Side-chain changes in a minibinder against a Streptomyces DUF3846 protein

The target was a DUF3846 domain-containing protein from Streptomyces.

Target sequence: MPNTRTITGFALLVRTDGQFRLLDWPANDDQHLKILYAACDCDHIDAVQITDHLTMWVDDEGMLNDSALNQGATLLYALHRPLHQPYFGHALFTGGADAEGNTLGLTELEATRLVEIYLTAGTIPAQRTTR

Starting minibinder: NHHHRLTMKEWQKALINQGEDLLALIKALIDELKADGVDVADFKEELQENVDDLADLAKQHKGVKPAGEGKLYKKLIKAGNNIVDLLKKVIAAM

Computed backbone of the complex, before any changes:
């Protein structure tokens, strides 16, 4: 039975330079591929399930396409599951899937927590110098 | 192919630097735990092991020929997982 109260959720874009942005993830699934390709700027996108409530979308050929290492996405993955490869290119994080397999957005709480984790670990960005 | 090789070295260097930054964060968190009276001896020992391991990888990275990059890759992944595991343990103790 569809949930007629399903609302737009969120997606977290993590770019290879460390910048991030929360996007709307509409309940209408016919827009999802457009959002994914625009946000990740790639010709081929793959779903990487991290938890039952967290999916990462990233170019699975990013290294072969000379995309930069995504330190933020690689770290977010490693914080949830043991890493078995680094990830390259921009990455979009969405929620889990409904009973029909449709990709859900992150809830507001889930998105806030993911951003907080990212910012806490990312206060070490980037080879900043210093000491 | 020069750009491809630089990209591979660049991402490995970036991963090492990310590990170094995480180790610095972990040290700061351990210092906070110690100031709060927590016994941190085991955390400090594990931190030092990870610092030494990553330093060894950084030296290998500078001297690795293309044929040896697969071994460095696996060691980098393992080191990253060990560092993140320590971070999780330290956070859980707070």
């Amino acid at each position: 039975m569809p949930n007629t109260r399903t609302i737009t959720g969120f997606a977290l874009l993590v770019r290879t330079d460390g910048q991030f942005r929360l996007l709307d993830w509409p309940a209408n699934d016919d827009q999802h591929l457009k959002i994914l390709y625009a946000a990740c700027d790639c010709d081929h996108i793959d779903a990487v399930q991290i938890t039952d409530h967290l999916t990462m979308w990233v170019d699975d050929e990013g290294m072969l396409n000379d995309s930069a290492l995504n330190q933020g996405a690689t770290l977010l993955y490693a914080l949830h599951r043991p890493l078995h490869q680094p990830y390259f290119g921009h990455a979009l994080f969405t929620g889990g899937a409904d009973a029909e397999g449709n990709t859900l957005g992150l809830t507001e709480l889930e998105a806030t927590r993911l951003v907080e984790i990212y910012l806490t670990a990312g206060t070490i960005p980037a080879q900043r110098t210093t000491r | 192919n020069h750009h491809h090789r630089l990209t591979m070295k660049e991402w490995q260097k970036a991963l090492i630097n990310q590990g170094e930054d995480l180790l610095a964060l972990i040290k700061a968190l351990i210092d906070e735990l110690k100031a709060d009276g927590v016994d941190v001896a085991d955390f400090k020992e594990e931190l030092q092991e990870n610092v030494d391991d990553l330093a060894d990888l950084a030296k290998q990275h500078k001297g690795v020929k293309p044929a040896g990059e697969g071994k460095l890759y696996k060691k980098l992944i393992k080191a990253g997982n060990n560092i993140v595991d320590l971070l999780k343990k330290v956070i859980a103790a707070m």

All structures were computer models, and all effects on binding were predicted from them, not measured.

The first variant made the change Asp21Leu in binder helix 1, where the aspartate grazed target Pro125. It was worth a look because predicted binding fell far below that of the parent, meaning the best design so far. Leu21 could not be placed reliably, and so faint an original contact did not explain the loss.

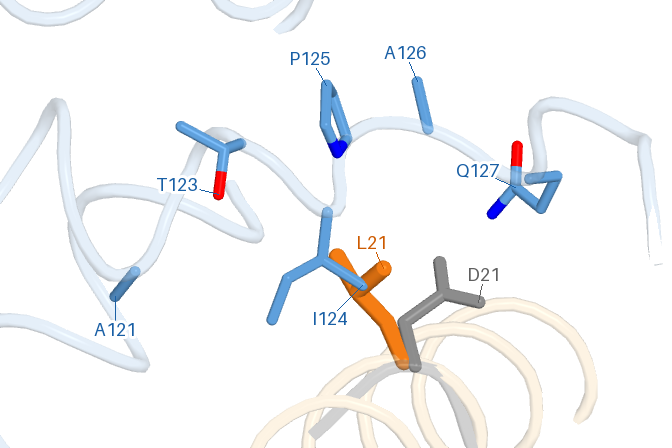
Asp21Leu overlaid on the parent's pose near target Pro125, with the old side chain gray, the new one orange and target residues blue. Throughout, dashed lines are the polar contacts of just the one model drawn; a bond that most other predictions lack is treated as absent in the text.

Ile77Phe altered a helix 3 residue that rested against target Leu83, His84 and Gln85. Once it was in the sequence, predicted affinity was far lower. No dependable binding arrangement emerged, perhaps because the ring was too bulky to lie against this target loop.

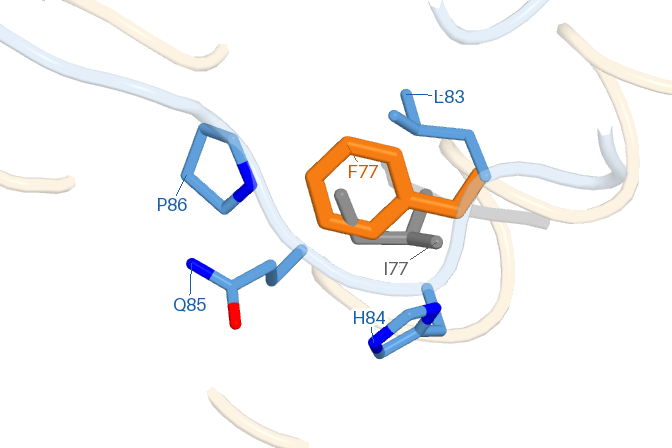
Ile77Phe beside target Leu83, His84 and Gln85.

Leu87Arg replaced a helix 3 leucine that brushed target Leu79. The model output was severely impaired binding, with the binder's position left uncertain. A long, charged side chain probably suited this leucine-rich target helix poorly.

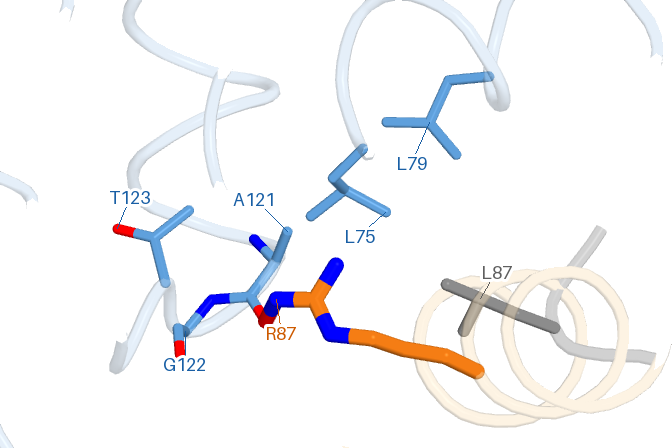
Leu87Arg near target Leu75, Leu79 and Ala121.

Tyr73Ile removed a helix 3 ring that lay against target Pro86. With this change, recognition of the target was expected to deteriorate sharply, and the starting design remained the parent. The variant had no trustworthy docked structure, but isoleucine may have lacked the reach or the hydrogen-bonding hydroxyl of tyrosine.

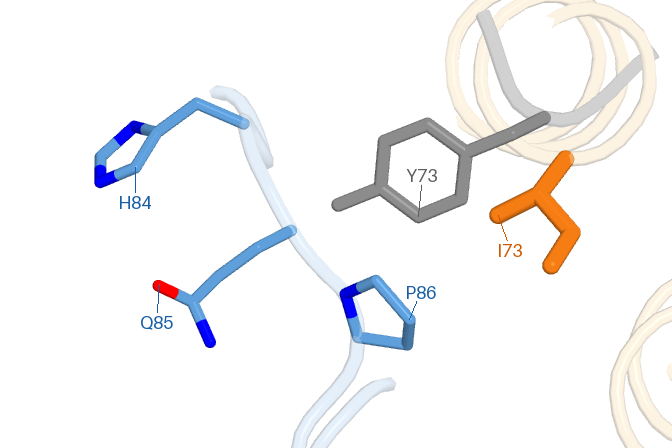
Tyr73Ile overlaid on the parent's pose beside target His84, Gln85 and Pro86.

Gln18Phe changed a helix 1 glutamine that leaned on target Gln71 and hydrogen-bonded to its backbone. It merited attention because it improved predicted binding, and this variant became the parent. Phe18 nestled against target Thr74, Leu75 and Leu83, a largely nonpolar patch that probably rewarded an aromatic ring. The binder also shifted, bringing its Ala14 onto target Pro86 and Phe88 and its Asp21 onto target Gln71. In exchange, binder Ala14 lost its backbone hydrogen bond to target Gln71, and binder Leu15 and Tyr73 stopped packing against target Leu69 and Pro86, respectively.

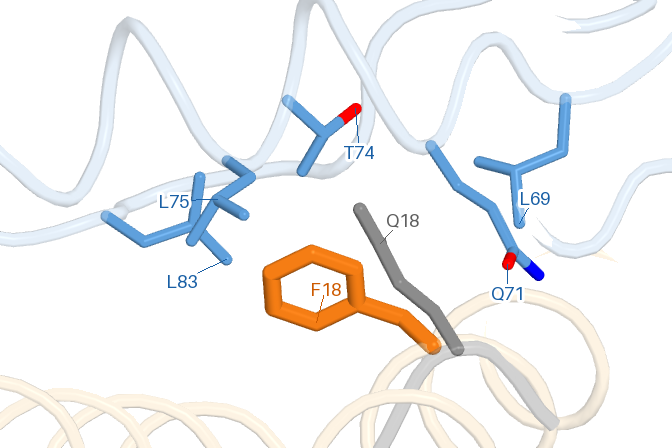
Gln18Phe near target Thr74, Leu75 and Leu83, with the old binder overlaid on the new pose.

Arg5Ser and Ile77Ser came together. Arg5, in the binder's N-terminal loop, skimmed target Gly62, while Ile77 sat against target His84. Once both were in place, predicted affinity was lower. Ser5 made no lasting contact, and Ser77 traded its packing for a hydrogen bond to the backbone of target Leu83. Lost nonpolar contact at 77 was a plausible cause, though neither change was tested alone.

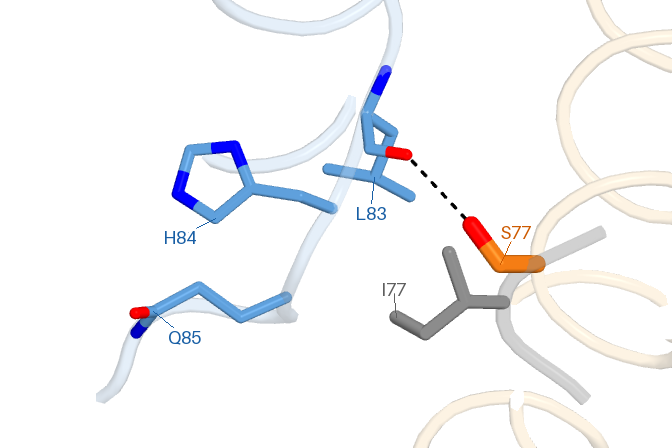
Ile77Ser beside target Leu83, His84 and Gln85.

Leu22Trp was paired with Tyr73Leu. Leu22 in helix 1 touched target Leu75, and Tyr73 now hydrogen-bonded to the backbone of target His84. The model returned greatly impaired binding. Trp22 reached target Thr74 and Leu75, but Leu73 had no stable partner. Binder Ala14 moved from target Pro86 and Phe88 to Leu69, and binder Leu15 lost a contact with target Pro86. Extra bulk at 22, the missing tyrosine or both could have been responsible.

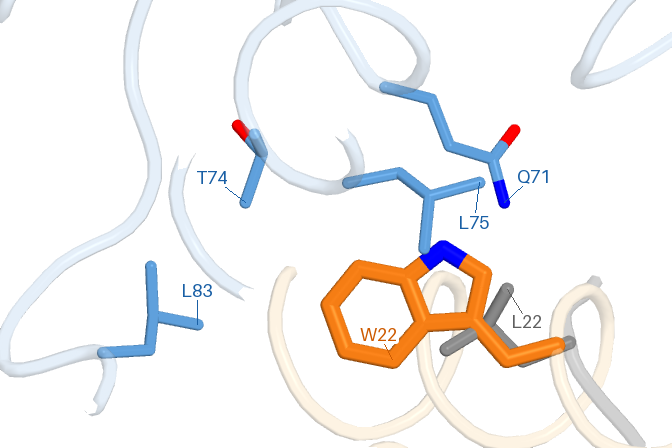
Leu22Trp near target Thr74 and Leu75.

Asn81Met replaced a helix 3 asparagine that fitted against target Pro82 and Leu83 and hydrogen-bonded to the latter's backbone. With methionine there, recognition was predicted to deteriorate greatly. The packing survived, but the hydrogen bond disappeared, as did a salt bridge between binder Asp21 and target Arg128. The target backbone probably needed the polar partner that the amide had supplied.

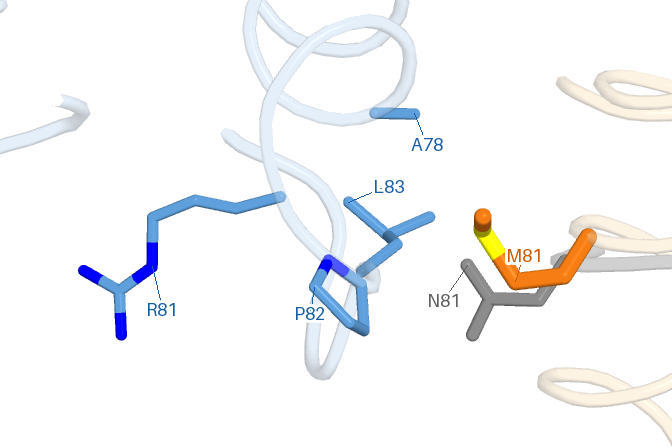
Asn81Met beside target Pro82 and Leu83.

Asn81Leu exchanged the same asparagine, with its packing and hydrogen bond, for a residue of similar shape. It was instructive because it severely weakened predicted binding. The model found no convincing placement for the binder. Both nonpolar replacements had fared badly, suggesting that shape could not substitute for the amide's hydrogen bond.

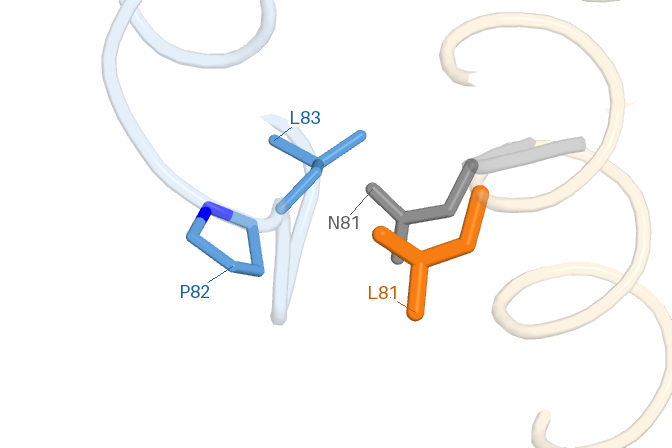
Asn81Leu beside target Pro82 and Leu83.

Ile77Val trimmed one carbon from the binder side chain resting on target His84. Once it was made, computed affinity was about the same, and the parent was kept. Val77 held the same contact. Together with the phenylalanine and serine variants, this suggested a preference for a modest, branched hydrophobic residue.

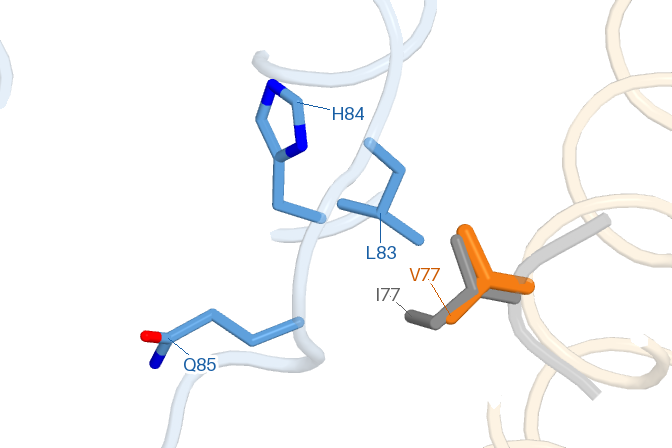
Ile77Val beside target Leu83, His84 and Gln85.

Val84Ile enlarged a helix 3 residue that abutted target Ala78. The model reported impaired binding. Ile84 still met that alanine, while binder Ala14 lost contact with target Pro86. The helices may have approached too closely here to accept another carbon without disturbing the fit elsewhere.

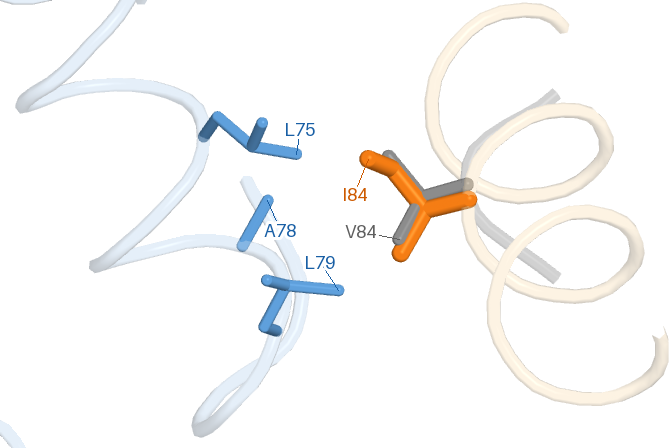
Val84Ile facing target Leu75, Ala78 and Leu79.

Arg5Asp and Leu87Val changed the loop residue that grazed target Gly62 and the helix 3 residue now lying on target Leu75. With both made, recognition was expected to continue essentially unaltered, and neither was carried forward. Asp5 settled against target Leu64, whereas Val87 made no persistent contact. Either both positions tolerated these residues or a gain offset a loss.

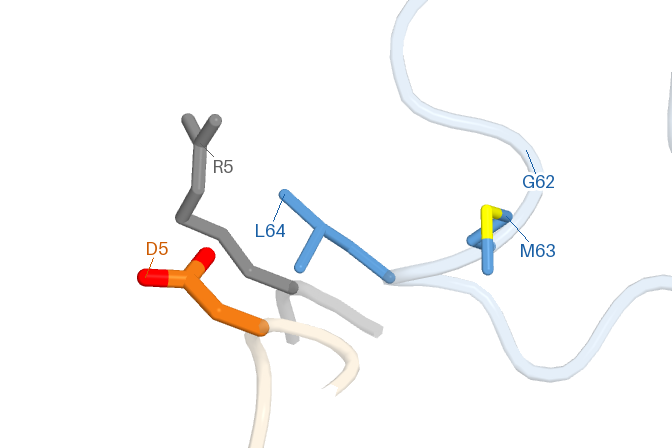
Arg5Asp near target Gly62, Met63 and Leu64.

His4Lys accompanied Phe18Leu. His4 in the binder loop lightly touched target Leu64 and Asn65, and Phe18 covered target Thr74, Leu75 and Leu83. The pair deserved a look because it greatly impaired predicted binding. No reliable complex was available to inspect. Leucine may have been too small to replace the ring, although a contribution from Lys4 could not be excluded.

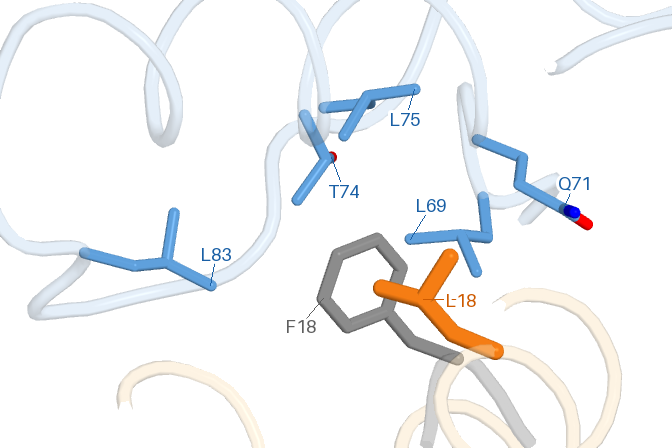
Phe18Leu near target Thr74, Leu75 and Leu83.

Ala14Asn altered a helix 1 alanine tucked against target Pro86 and Phe88. Once asparagine was present, modelled affinity was much lower. Asn14 kept only the Phe88 contact, and a new backbone hydrogen bond between binder Leu6 and target Met63 did not compensate. A larger, polar group probably fitted poorly against these nonpolar rings.

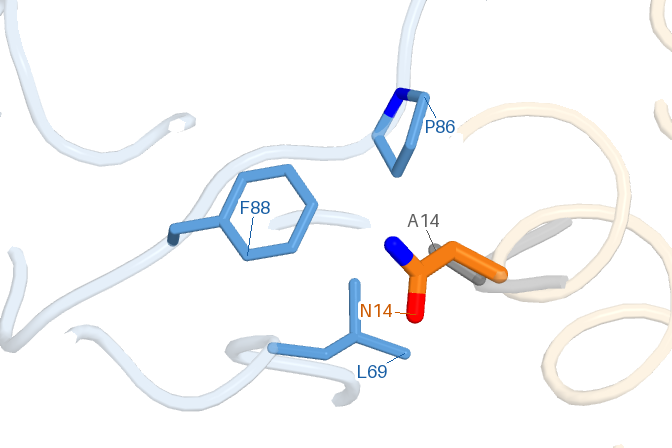
Ala14Asn among target Leu69, Pro86 and Phe88.

Leu6Lys changed a binder loop residue that leaned on target Phe88. The model output was improved binding, and the variant became the parent. Lys6 retained that contact, added packing against target Leu64 and hydrogen-bonded to the backbone of target Ser67. Its hydrocarbon stem probably did the work of leucine, while its amino group offered something to the exposed backbone of the target loop.

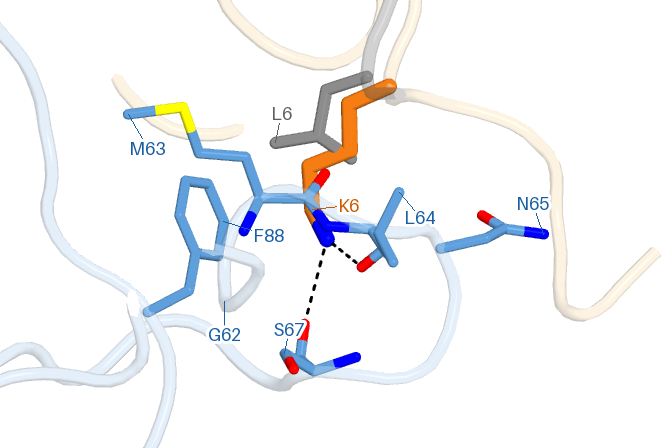
Leu6Lys beside target Leu64, Ser67 and Phe88.

Arg5Lys and Lys13Arg exchanged basic residues. Arg5 only brushed target Met63 and Leu64, and Lys13 in helix 1 had no regular target partner. With the swap made, recognition was predicted to stay about the same, so the parent stood. Lys5 grazed target Met63, Arg13 remained unengaged, and binder Lys88 lost its hydrogen bond to the backbone of target Leu79. Conserving charge at peripheral positions apparently changed little overall.

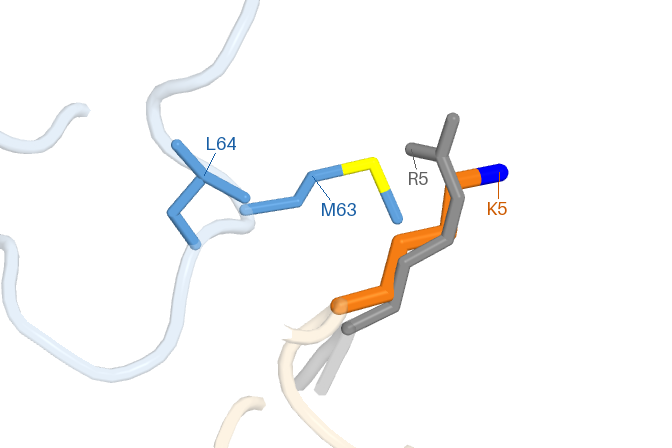
Arg5Lys near target Met63 and Leu64.

Ala14Met was combined with Leu87Val. Ala14 sat against target Pro86 and Phe88, and Leu87 against target Leu75. The model indicated impaired binding. Met14 kept only the Phe88 contact, and Val87 just reached target Leu79. Binder Asp21 and Lys88 lost hydrogen bonds to target Gln71 and Leu79, respectively, and binder Ile91 left target Ala121. Because Leu87Val had appeared in a neutral pair, crowding at 14 seemed the likelier cause, though it was not isolated.

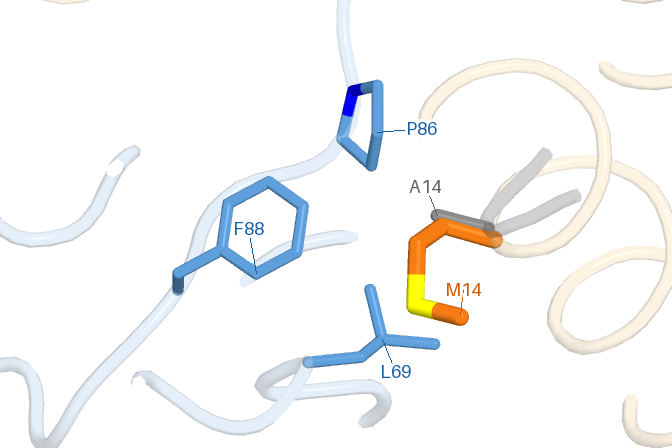
Ala14Met among target Leu69, Pro86 and Phe88.

Trp11Ile and Leu25His both lay in helix 1. Trp11 contacted target Gln85, Pro86 and Phe88, and Leu25 contacted target Ala121 and Gly122. Once both changes were in the sequence, predicted affinity was higher, and the variant became the parent. Ile11 rested on target Met63 and Pro86, while His25 kept the leucine's contacts and hydrogen-bonded to the backbones of target Thr120 and Gly122. Binder Lys6 gained hydrogen bonds to the target backbone at Gly62, Leu64 and Asn65, although binder Ala14 and Phe18 parted from target Pro86 and Leu83, respectively. The added hydrogen bonds may have outweighed the lost packing, but neither change could be credited alone.

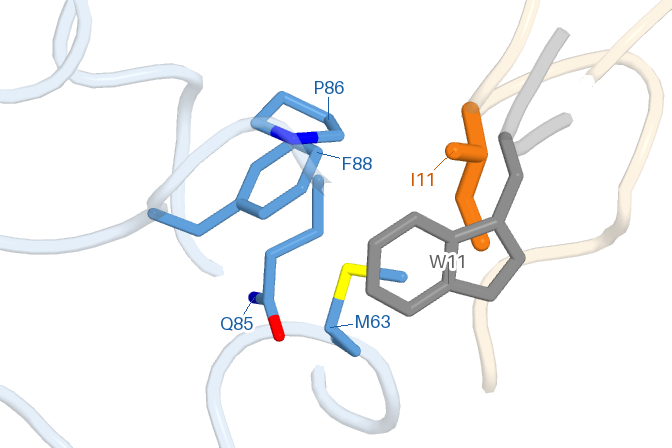
Trp11Ile near target Met63, Gln85, Pro86 and Phe88.

That variant was the best overall. It carried Leu6Lys, Trp11Ile, Gln18Phe and Leu25His, and its predicted binding was far better than that of the starting design.

Final minibinder: NHHHRKTMKEIQKALINFGEDLLAHIKALIDELKADGVDVADFKEELQENVDDLADLAKQHKGVKPAGEGKLYKKLIKAGNNIVDLLKKVIAAM

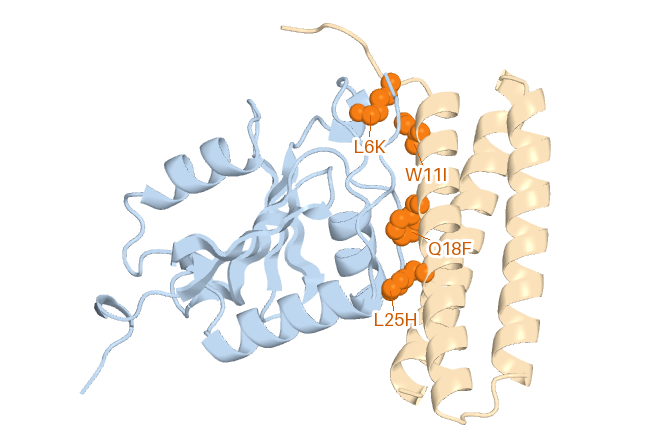
The final complex, with the target pale blue, the binder pale orange and side chains that differ from the start as orange spheres.

The predictions favored a closely fitted hydrophobic center. In binder helix 1, this meant an aromatic ring at 18 against target Thr74 and Leu75, leucine beside it at 22, and a small alanine at 14 against target Phe88. In helix 3, it meant isoleucine or valine at 77 against target His84, valine at 84 opposite target Ala78, and a nonpolar residue at 87.

Around that center, the predictions favored side chains that both packed and hydrogen-bonded to the target backbone: binder Asn81 at target Leu83, binder Tyr73 at target His84, and binder Lys6 along the target loop from Gly62 to Ser67. Binder His25, favored jointly with Ile11, did the same around target Thr120 to Gly122. The changes to avoid in the binder were added bulk at 14, 77 or 84, aliphatic replacements at 73 or 81, arginine at 87 and, for reasons the contacts left unclear, leucine at 21.